# Mutating a minibinder against a FAS1-like dehydratase domain

A histidine on one of the target's β-strands lies where a strand, a loop and a helix of the binder converge. The target is a FAS1-like dehydratase domain-containing protein from a Myxococcales bacterium, and the binder has 92 residues. Nothing here has been made or assayed; structures and binding effects alike are computed.

Target sequence: MAKAEEFVGREYGPFTYHVGHEKIREYASATKNSHPWHHDEAAAEAVGGLMAPPMFAVIPTFKPVIACVSDEELEIDLAKLVHGEQEFQFHRPIRAGDKLITTGCMETVREKGPMYFVKIRTTTTDGDGEAVVTGLWNLVIRI

Starting binder sequence: QKRKELTIRIVFPGGMPLFKSAEFFFAFMEAIEHANEENFDELLEILKENFDEEDAKRILNQFKEYFAYMAQVDPALADKYLNFIKRIEELQ

Folding the sequences together gives this model.
């Protein structure tokens, strides 16, 4: 079994997600968010175009996180994976038409007793390389 | 271009299974959208389904930054979100 420090700095991805206009509307409708910035392109022009509600960010960033914790060398039972803390920092809104490119990084891994404490950083840029959203995922994994 | 930053941060006291935390985020954001002055306390009650009362209040307090951001960017709903901040502070 690899030691915890051997995972620090490992990167997973990149993963590409294309943000569709209808996906944003479907997400906003499913979460009962009626704000016109998520539904009506004309209304959204004043704020730079149709945009996703903030928690939409889970969608393009979840797969990179799963890739990190599914590293075969960790030998993790995903049923024992616990979410301790979440942070998203938005550098700009996610917009319809975005090509989002996300990489997950094992920023810290600490073994403490029967547990790994893992911080994963997800870094999402657009097709021009501009930062869109950064996620910090604090997870606890029972060995 | 001016820096526009929104930070959403939540601590899950005692932890939450990863797939359930995703479901929680979606459900709680839905509840926030439908909340108003008359049913604001329902946000606390939704949190108490997963957390004890003190932790639920701490989580709700963490959303003050989100409400302040929304009040700044959406004048049509600013009164709603400013009232939410006031209500959260009254719980403390």
């Amino acid at each position: 079994m690899a030691k915890a420090e051997e995972f620090v700095g490992r990167e997973y991805g990149p993963f590409t997600y294309h943000v569709g206009h209808e996906k944003i509307r479907e997400y906003a409708s499913a979460t009962k968010n009626s704000h016109p910035w998520h539904h009506d392109e004309a209304a959204a022009e004043a704020v730079g175009g149709l945009m996703a509600p903030p928690m939409f960010a889970v969608i393009p960033t979840f797969k990179p996180v799963i890739a990190c914790v599914s590293d075969e060398e960790l030998e993790i039972d995903l049923a024992k994976l616990v979410h301790g803390e979440q942070e998203f920092q938005f550098h700009r809104p996610i917009r319809a038409g975005d090509k989002l490119i996300t990489t997950g990084c094992m920023e810290t891994v600490r073994e403490k007793g029967p547990m790994y404490f893992v911080k994963i950083r997800t870094t999402t840029t657009d097709g021009d390389g501009e930062a869109v959203v950064t996620g910090l995922w604090n997870l606890v994994i029972r060995i | 271009q001016k820096r526009k930053e929104l930070t959403i941060r939540i601590v899950f006291p005692g932890g939450m299974p990863l797939f359930k935390s995703a479901e929680f985020f979606f459900a709680f954001m839905e509840a926030i959208e439908h909340a108003n002055e008359e049913n604001f306390d329902e946000l606390l009650e939704i949190l108490k389904e997963n957390f004890d009362e003190e932790d639920a209040k701490r989580i709700l307090n963490q959303f003050k930054e989100y409400f302040a951001y929304m009040a700044q960017v959406d004048p049509a709903l600013a009164d709603k979100y400013l009232n939410f901040i006031k209500r959260i502070e009254e719980l403390q």

The histidine is the target's His83. Binder Leu6, Ile8, Ile10 and Phe12 form backbone hydrogen bonds with target Phe90, Phe88, Gln86 and Gly84, respectively, while the binder's first helix lies against target Met55, Val58 and Phe62. All mutations are in the binder, and each mutant is compared with its parent, the best design up to that point.

## 1. p.Ile10Met and p.Glu33Lys

Binder Ile10 pairs through its backbone with target Gln86, and Glu33 rests against target Asn33. Where p.Ile10Met and p.Glu33Lys are made, predicted affinity falls steeply. No reliable pose emerges, so losing a β-branched strand residue and reversing a charge both remain possible causes.

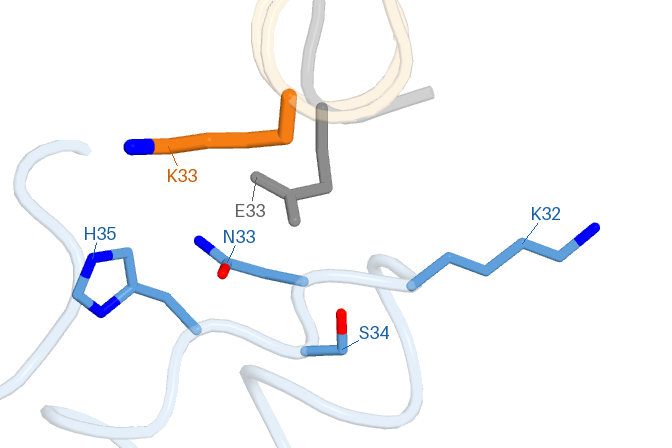
The p.Glu33Lys site near target Lys32, Asn33, Ser34 and His35, with the old side chain gray, the new one orange and target residues blue. The close-ups each come from a single predicted structure, whose polar contacts are dashed; the text goes by what most predictions agree on, which may be fewer bonds.

## 2. p.Arg9Lys and p.Phe26Leu

Binder Arg9 forms a salt bridge with target Glu87, and Phe26 lies against target Tyr27 and Val58. All told, the mutant is predicted to bind much as the parent does, and the parent stays. Lys9 bridges to target Glu85 instead, while Leu26 keeps Val58. Retaining both charge and hydrophobic character probably makes the exchange tolerable.

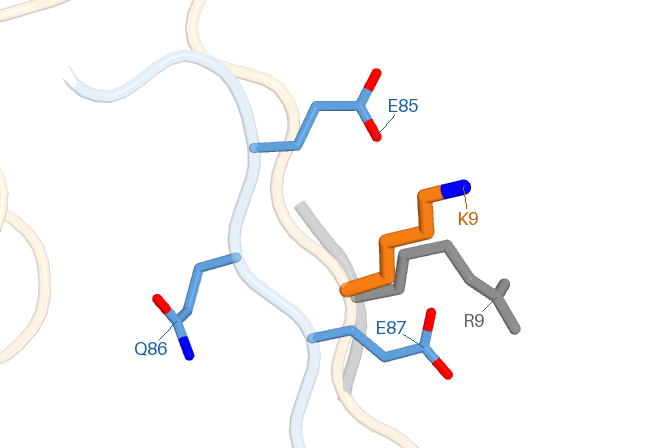
p.Arg9Lys beside target Glu85, Gln86 and Glu87.

## 3. p.Arg9Asn and p.Phe12Tyr

Binder Arg9 pairs with target Glu87, while Phe12 covers target His83 and Gly84. Built from the same parent, this mutant is the weaker predicted binder. Its placement is uncertain. Asparagine cannot form a salt bridge and tyrosine adds a hydroxyl to accommodate, either of which might be costly.

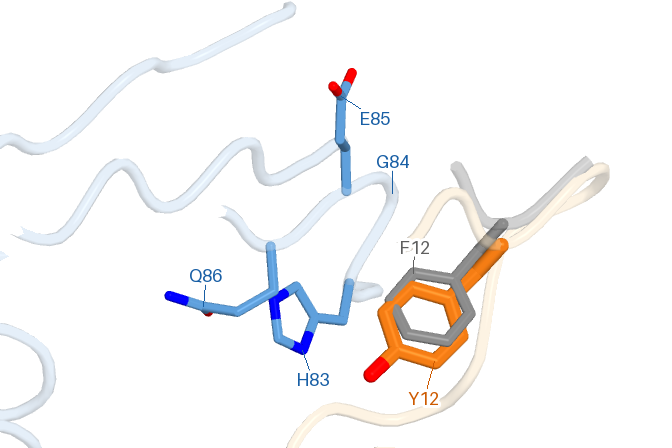
p.Phe12Tyr beside target His83, Gly84, Glu85 and Gln86.

## 4. p.Glu33Pro and p.Val73Asn

Binder Glu33 contacts target Asn33, and Val73, in the third helix, meets target Trp37. Set against the parent, the mutant is computed to bind worse. It has no dependable pose. Proline may disturb the first helix, or asparagine may be a poor partner for the tryptophan ring.

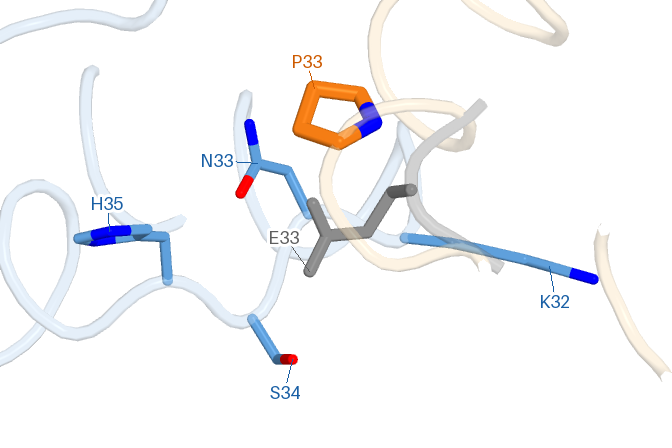
p.Glu33Pro near target Lys32, Asn33, Ser34 and His35.

## 5. p.Phe26Glu and p.Glu33Ser

Binder Phe26 touches target Tyr27 and Val58, and Glu33 touches target Asn33. With both mutations, predicted binding comes out about equal to the parent's, and neither is kept. Glu26 lies against target Thr31, while Ser33 only grazes target Asn33 and Ser34. Since mutants with leucine or glutamate both hold level, an aromatic ring at position 26 seems dispensable.

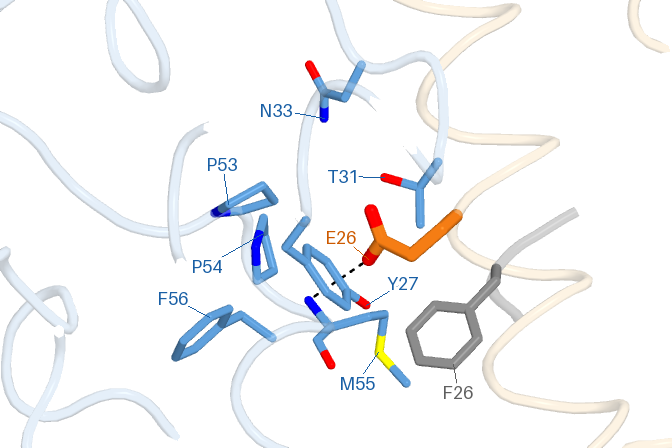
p.Phe26Glu among target residues including Tyr27, Thr31 and Met55.

## 6. p.Phe12Pro and p.Phe25Met

Binder Phe12 sits on target His83 and Gly84, and Phe25 on target Met55 and Gln86. With these two rings replaced, modelled affinity holds steady, and the parent is retained. Pro12, which has no amide hydrogen, loses the backbone bond to Gly84. Met25 keeps Met55, and binder Ile10 and Tyr66 gain contact with target Met55 and Pro54, respectively, perhaps compensating.

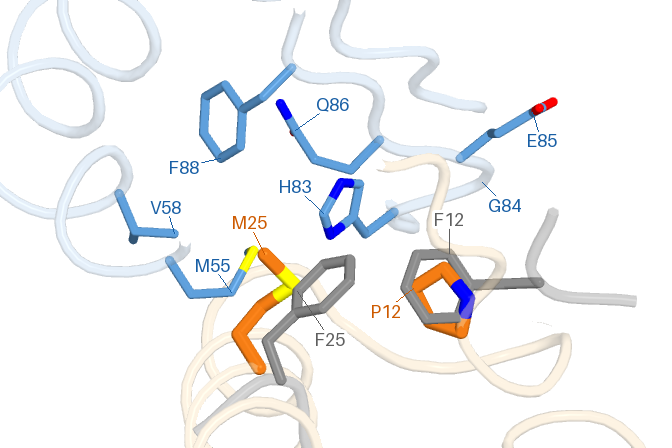
p.Phe12Pro and p.Phe25Met near target Met55, His83, Gly84 and Gln86.

## 7. p.Phe25His and p.Tyr66Ile

Binder Phe25 contacts target Met55 and Gln86, whereas Tyr66 only brushes target Pro54. When both are replaced, expected affinity drops sharply. The complex cannot be modelled with confidence. A polar imidazole may suit the surface around Met55 poorly, although p.Tyr66Ile could also be responsible.

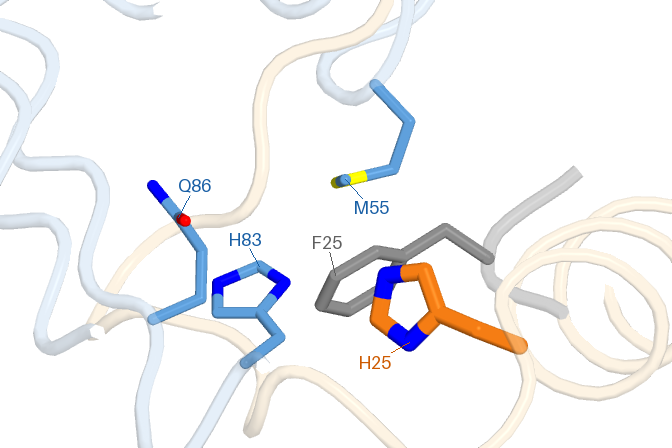
p.Phe25His laid onto the parent's pose, near target Met55, His83 and Gln86.

## 8. p.Arg3Phe and p.Met29Asp

Binder Arg3, in the N-terminal loop, has no lasting target contact, and Met29 lies on target Met55. Overall, the mutant is predicted to bind more strongly, and it becomes the parent.

Phe3 settles among target Trp37, Val47, Met51 and Pro93, a hydrophobic patch well suited to an aromatic ring. Asp29 hydrogen-bonds to target Tyr27 and the backbone of Met55, and also contacts Thr31 and Pro53. A short carboxylate can satisfy donors that a methionine largely cannot. Either mutation or both may account for the gain, which comes despite the loss of the salt bridge from binder Arg9 to target Glu87.

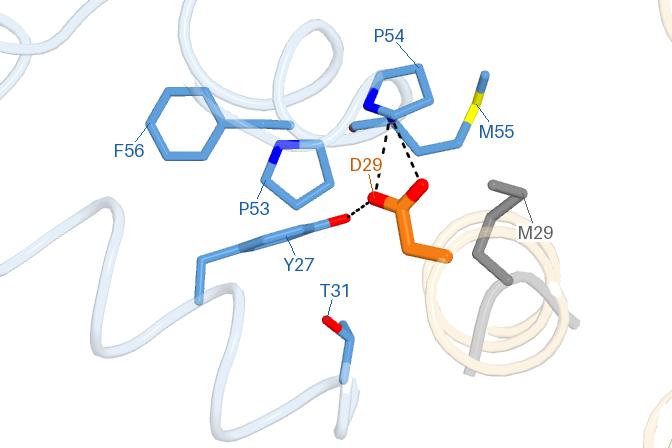
p.Met29Asp among target Tyr27, Thr31, Pro53, Pro54, Met55 and Phe56.

## 9. p.Glu33Tyr and p.Met70Pro

Binder Glu33 now lies along target Lys32, Asn33 and Ser34, hydrogen-bonding to the last, while Met70 skims target His35 and Trp37. Of mutant and parent, the mutant is the weaker predicted binder. Tyr33 trades its Ser34 bonds for one to target His38, and Pro70 makes no stable contact. Binder Phe3 also shifts from target Trp37, Val47 and Met51 toward Phe90 and Arg92. That shift, or a proline straining the third helix, may explain the decline.

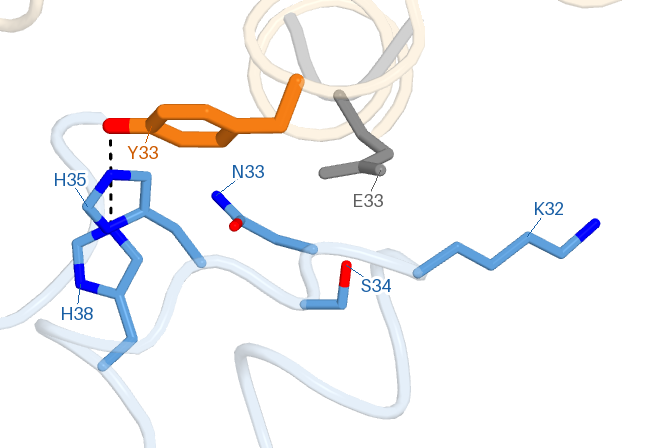
p.Glu33Tyr beside target Lys32, Asn33, Ser34, His35 and His38.

## 10. p.Phe12Tyr and p.Phe25Tyr

Binder Phe12 covers target His83 and Gly84, and Phe25 now touches target Met55, Val58, His83 and Gln86. Relative to the parent, computed binding is far worse. Yet Tyr12 keeps its contacts, and Tyr25 hydrogen-bonds to His83 and Gln86, so the contacts offer no clear explanation. Burying hydroxyls may cost more than the bonds repay, consistent with the earlier mutants carrying Tyr12 or His25.

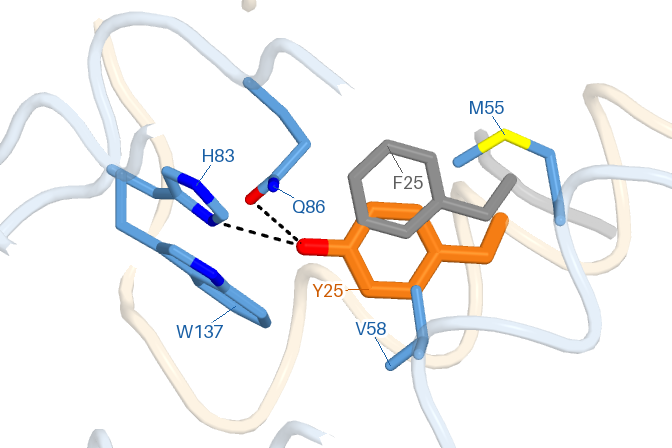
p.Phe25Tyr among target Met55, Val58, His83, Gln86 and Trp137.

## 11. p.Phe25Met and p.Glu33Ser

Binder Phe25 spans target Met55, Val58, His83 and Gln86, while Glu33 hydrogen-bonds to target Ser34. With p.Phe25Met and p.Glu33Ser, predicted binding comes out stronger than the parent's, and both are carried forward.

Met25 keeps Met55, Val58 and Gln86 and reaches target Trp137, while Ser33 bonds to the backbone of target Thr31 and Lys32. A flexible nonpolar chain and a small hydroxyl plausibly allow a closer fit. Each appeared earlier in a mutant with no predicted gain, so the benefit may depend on their combination or on the new parent.

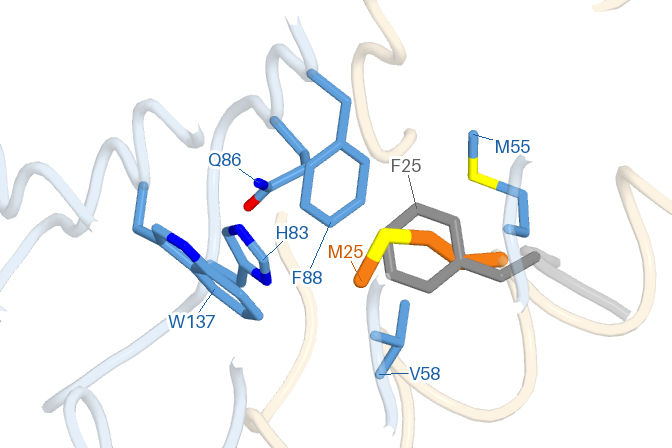
p.Phe25Met among target Met55, Val58, His83, Gln86, Phe88 and Trp137.

## 12. p.Ala22Val and p.His34Gln

Binder Ala22 scarcely reaches target Val58 and Phe62, and His34 now only grazes target Lys32. On making both mutations, modelled affinity rises, and this mutant becomes the parent. Val22 packs against Val58 and Phe62, whereas Gln34 has no persistent target contact. Filling a hydrophobic gap is the likelier cause, though no mutant separates the two changes.

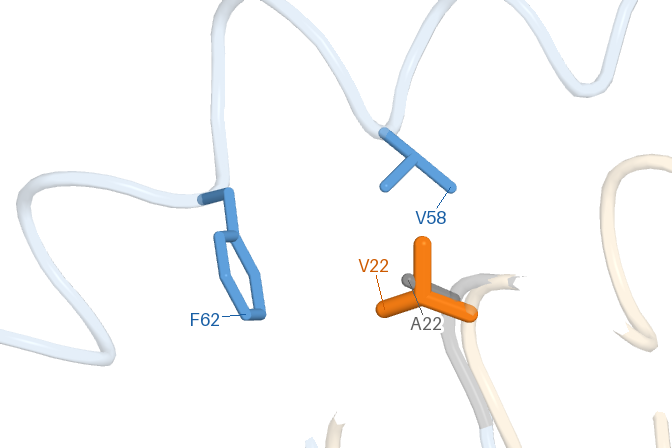
p.Ala22Val facing target Val58 and Phe62.

## 13. p.Glu5Asp and p.Met70Trp

Binder Glu5 hydrogen-bonds to target His91, and Met70 lightly touches target Trp37. Where both are mutated, predicted affinity falls a long way. Asp5 loses the hydrogen bond, while Trp70 lies against Trp37. The shorter acid may fit less well, or the bulky indole may crowd the binder's helices.

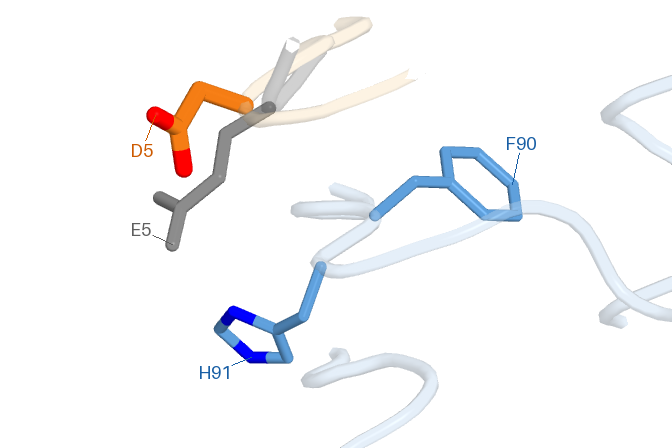
p.Glu5Asp near target Phe90 and His91.

## 14. p.Leu6Val and p.Lys20Glu

Binder Leu6 meets target Phe90 through both backbone and side chain, while Lys20 has no regular target contact. Taken together, the mutations are predicted to weaken binding greatly. Val6 keeps the backbone bond but loses the packing, and Glu20 also lacks a target partner. Binder Phe3 gains contact with target Phe90, His91 and Arg92, while Asp29 loses target Pro54. Valine may be too short here, though the charge reversal could contribute.

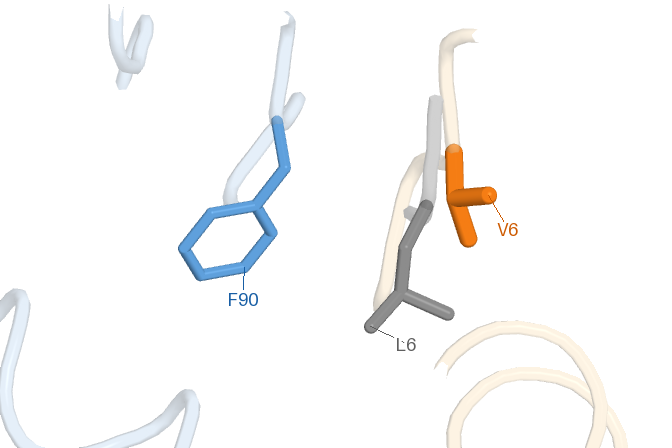
p.Leu6Val beside target Phe90.

## 15. p.Glu5Asp and p.Leu6Val

Binder Glu5 and Leu6 engage target His91 and Phe90, respectively. This mutant is predicted to be a much weaker binder than its parent. Asp5 now hydrogen-bonds to both Gln89 and His91 of the target, so failure to reach His91 is no general explanation for the aspartate mutants. Val6 again loses its packing against Phe90, a more consistent suspect.

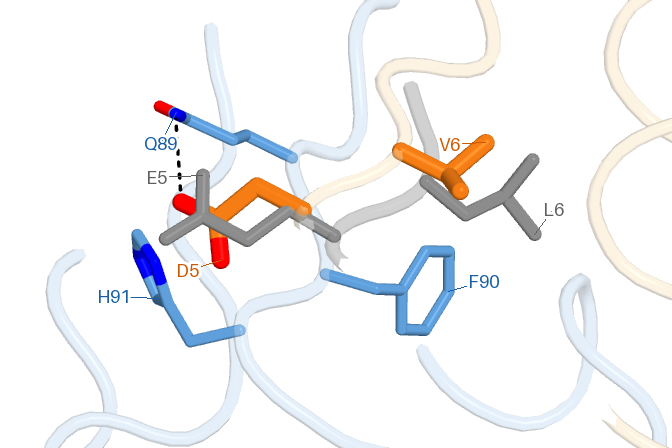
p.Glu5Asp and p.Leu6Val beside target Gln89, Phe90 and His91.

## 16. p.Phe12Ile and p.Met70Trp

Binder Phe12 now extends along the target strand from His83 to Gln86, while Met70 brushes target Trp37. Compared with the parent, the mutant fares far worse in predicted binding. Ile12 keeps His83 and Gly84 but loses Glu85 and Gln86, and Trp70 makes only glancing contact with target Trp37 and Pro54. Reduced coverage may matter, but proline at position 12 was tolerated in an earlier design, and tryptophan at 70 has now twice accompanied a large decline.

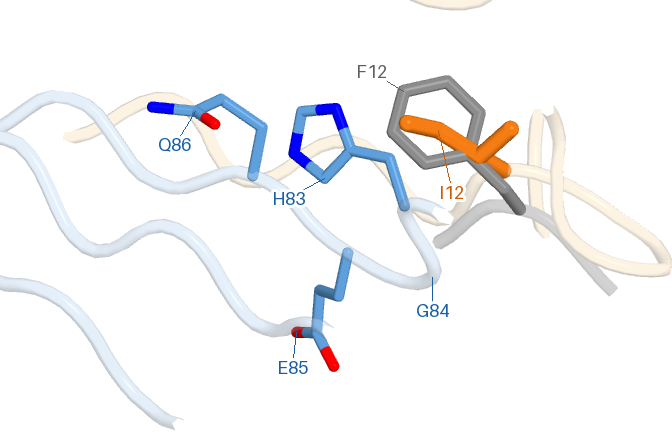
p.Phe12Ile along target His83, Gly84, Glu85 and Gln86.

## 17. p.Leu6Val and p.Pro17Gly

Binder Leu6 lies against target Phe90, and Pro17, in the loop before the first helix, skims target Leu81 and Val82. With these mutations, computed binding comes out far weaker than the parent's. Gly17 just brushes Leu81 and may loosen the loop. Val6 once more loses its side-chain contact with Phe90. The same result with three different partner mutations strongly suggests that leucine's reach matters.

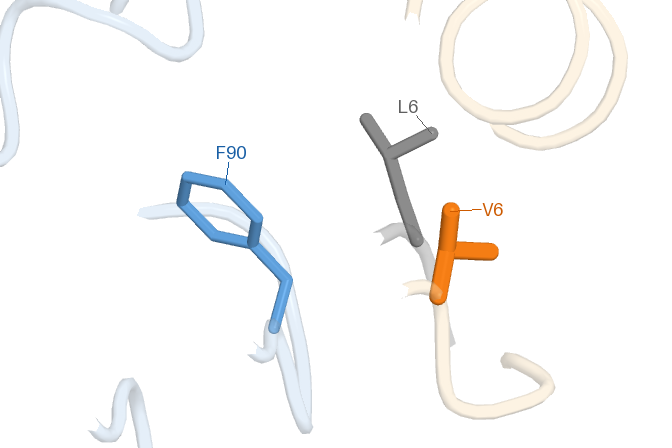
p.Leu6Val next to target Phe90.

## What the target asks of a binder

The best design is mutant 12, which carries p.Arg3Phe, p.Ala22Val, p.Phe25Met, p.Met29Asp, p.Glu33Ser and p.His34Gln. Its interface is modelled with confidence, and it is predicted to bind far better than the starting design.

Final binder sequence: QKFKELTIRIVFPGGMPLFKSVEFMFAFDEAISQANEENFDELLEILKENFDEEDAKRILNQFKEYFAYMAQVDPALADKYLNFIKRIEELQ

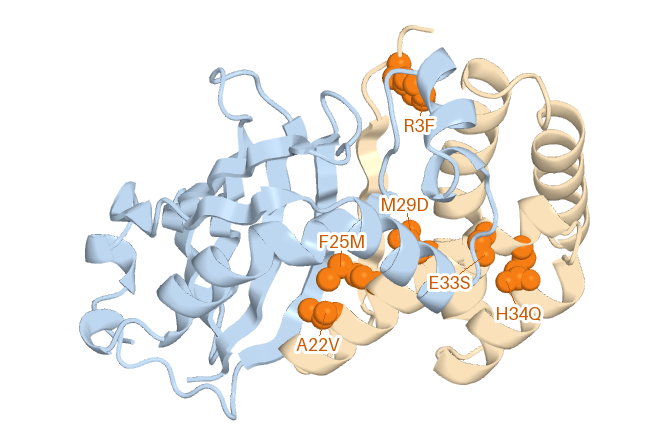
The final complex, with the target pale blue, the binder pale orange and side chains that differ from the start as orange spheres.

The predictions favor a binder strand paired with the target from Gly84 to Phe90, with leucine at binder position 6 against target Phe90 and a positive side chain at 9 near target Glu85 and Glu87. Ahead of that strand, they favor an aromatic ring at 3 for the patch around target Trp37. Along the first helix, they favor valine at 22 and methionine at 25 for the hydrophobic surface of target Met55, Val58 and Phe62. Small polar residues suit the positions beyond: aspartate at 29 for target Tyr27 and the Met55 backbone, and serine at 33 for the backbone of target Thr31 and Lys32. Position 26 appears permissive.

Because mutations always came in pairs, the cautions are inferences too. The predictions most consistently disfavor valine at 6. They also weigh against aspartate at 5, tyrosine or isoleucine at 12, polar rings at 25, lysine, tyrosine or proline at 33, and tryptophan or proline at 70.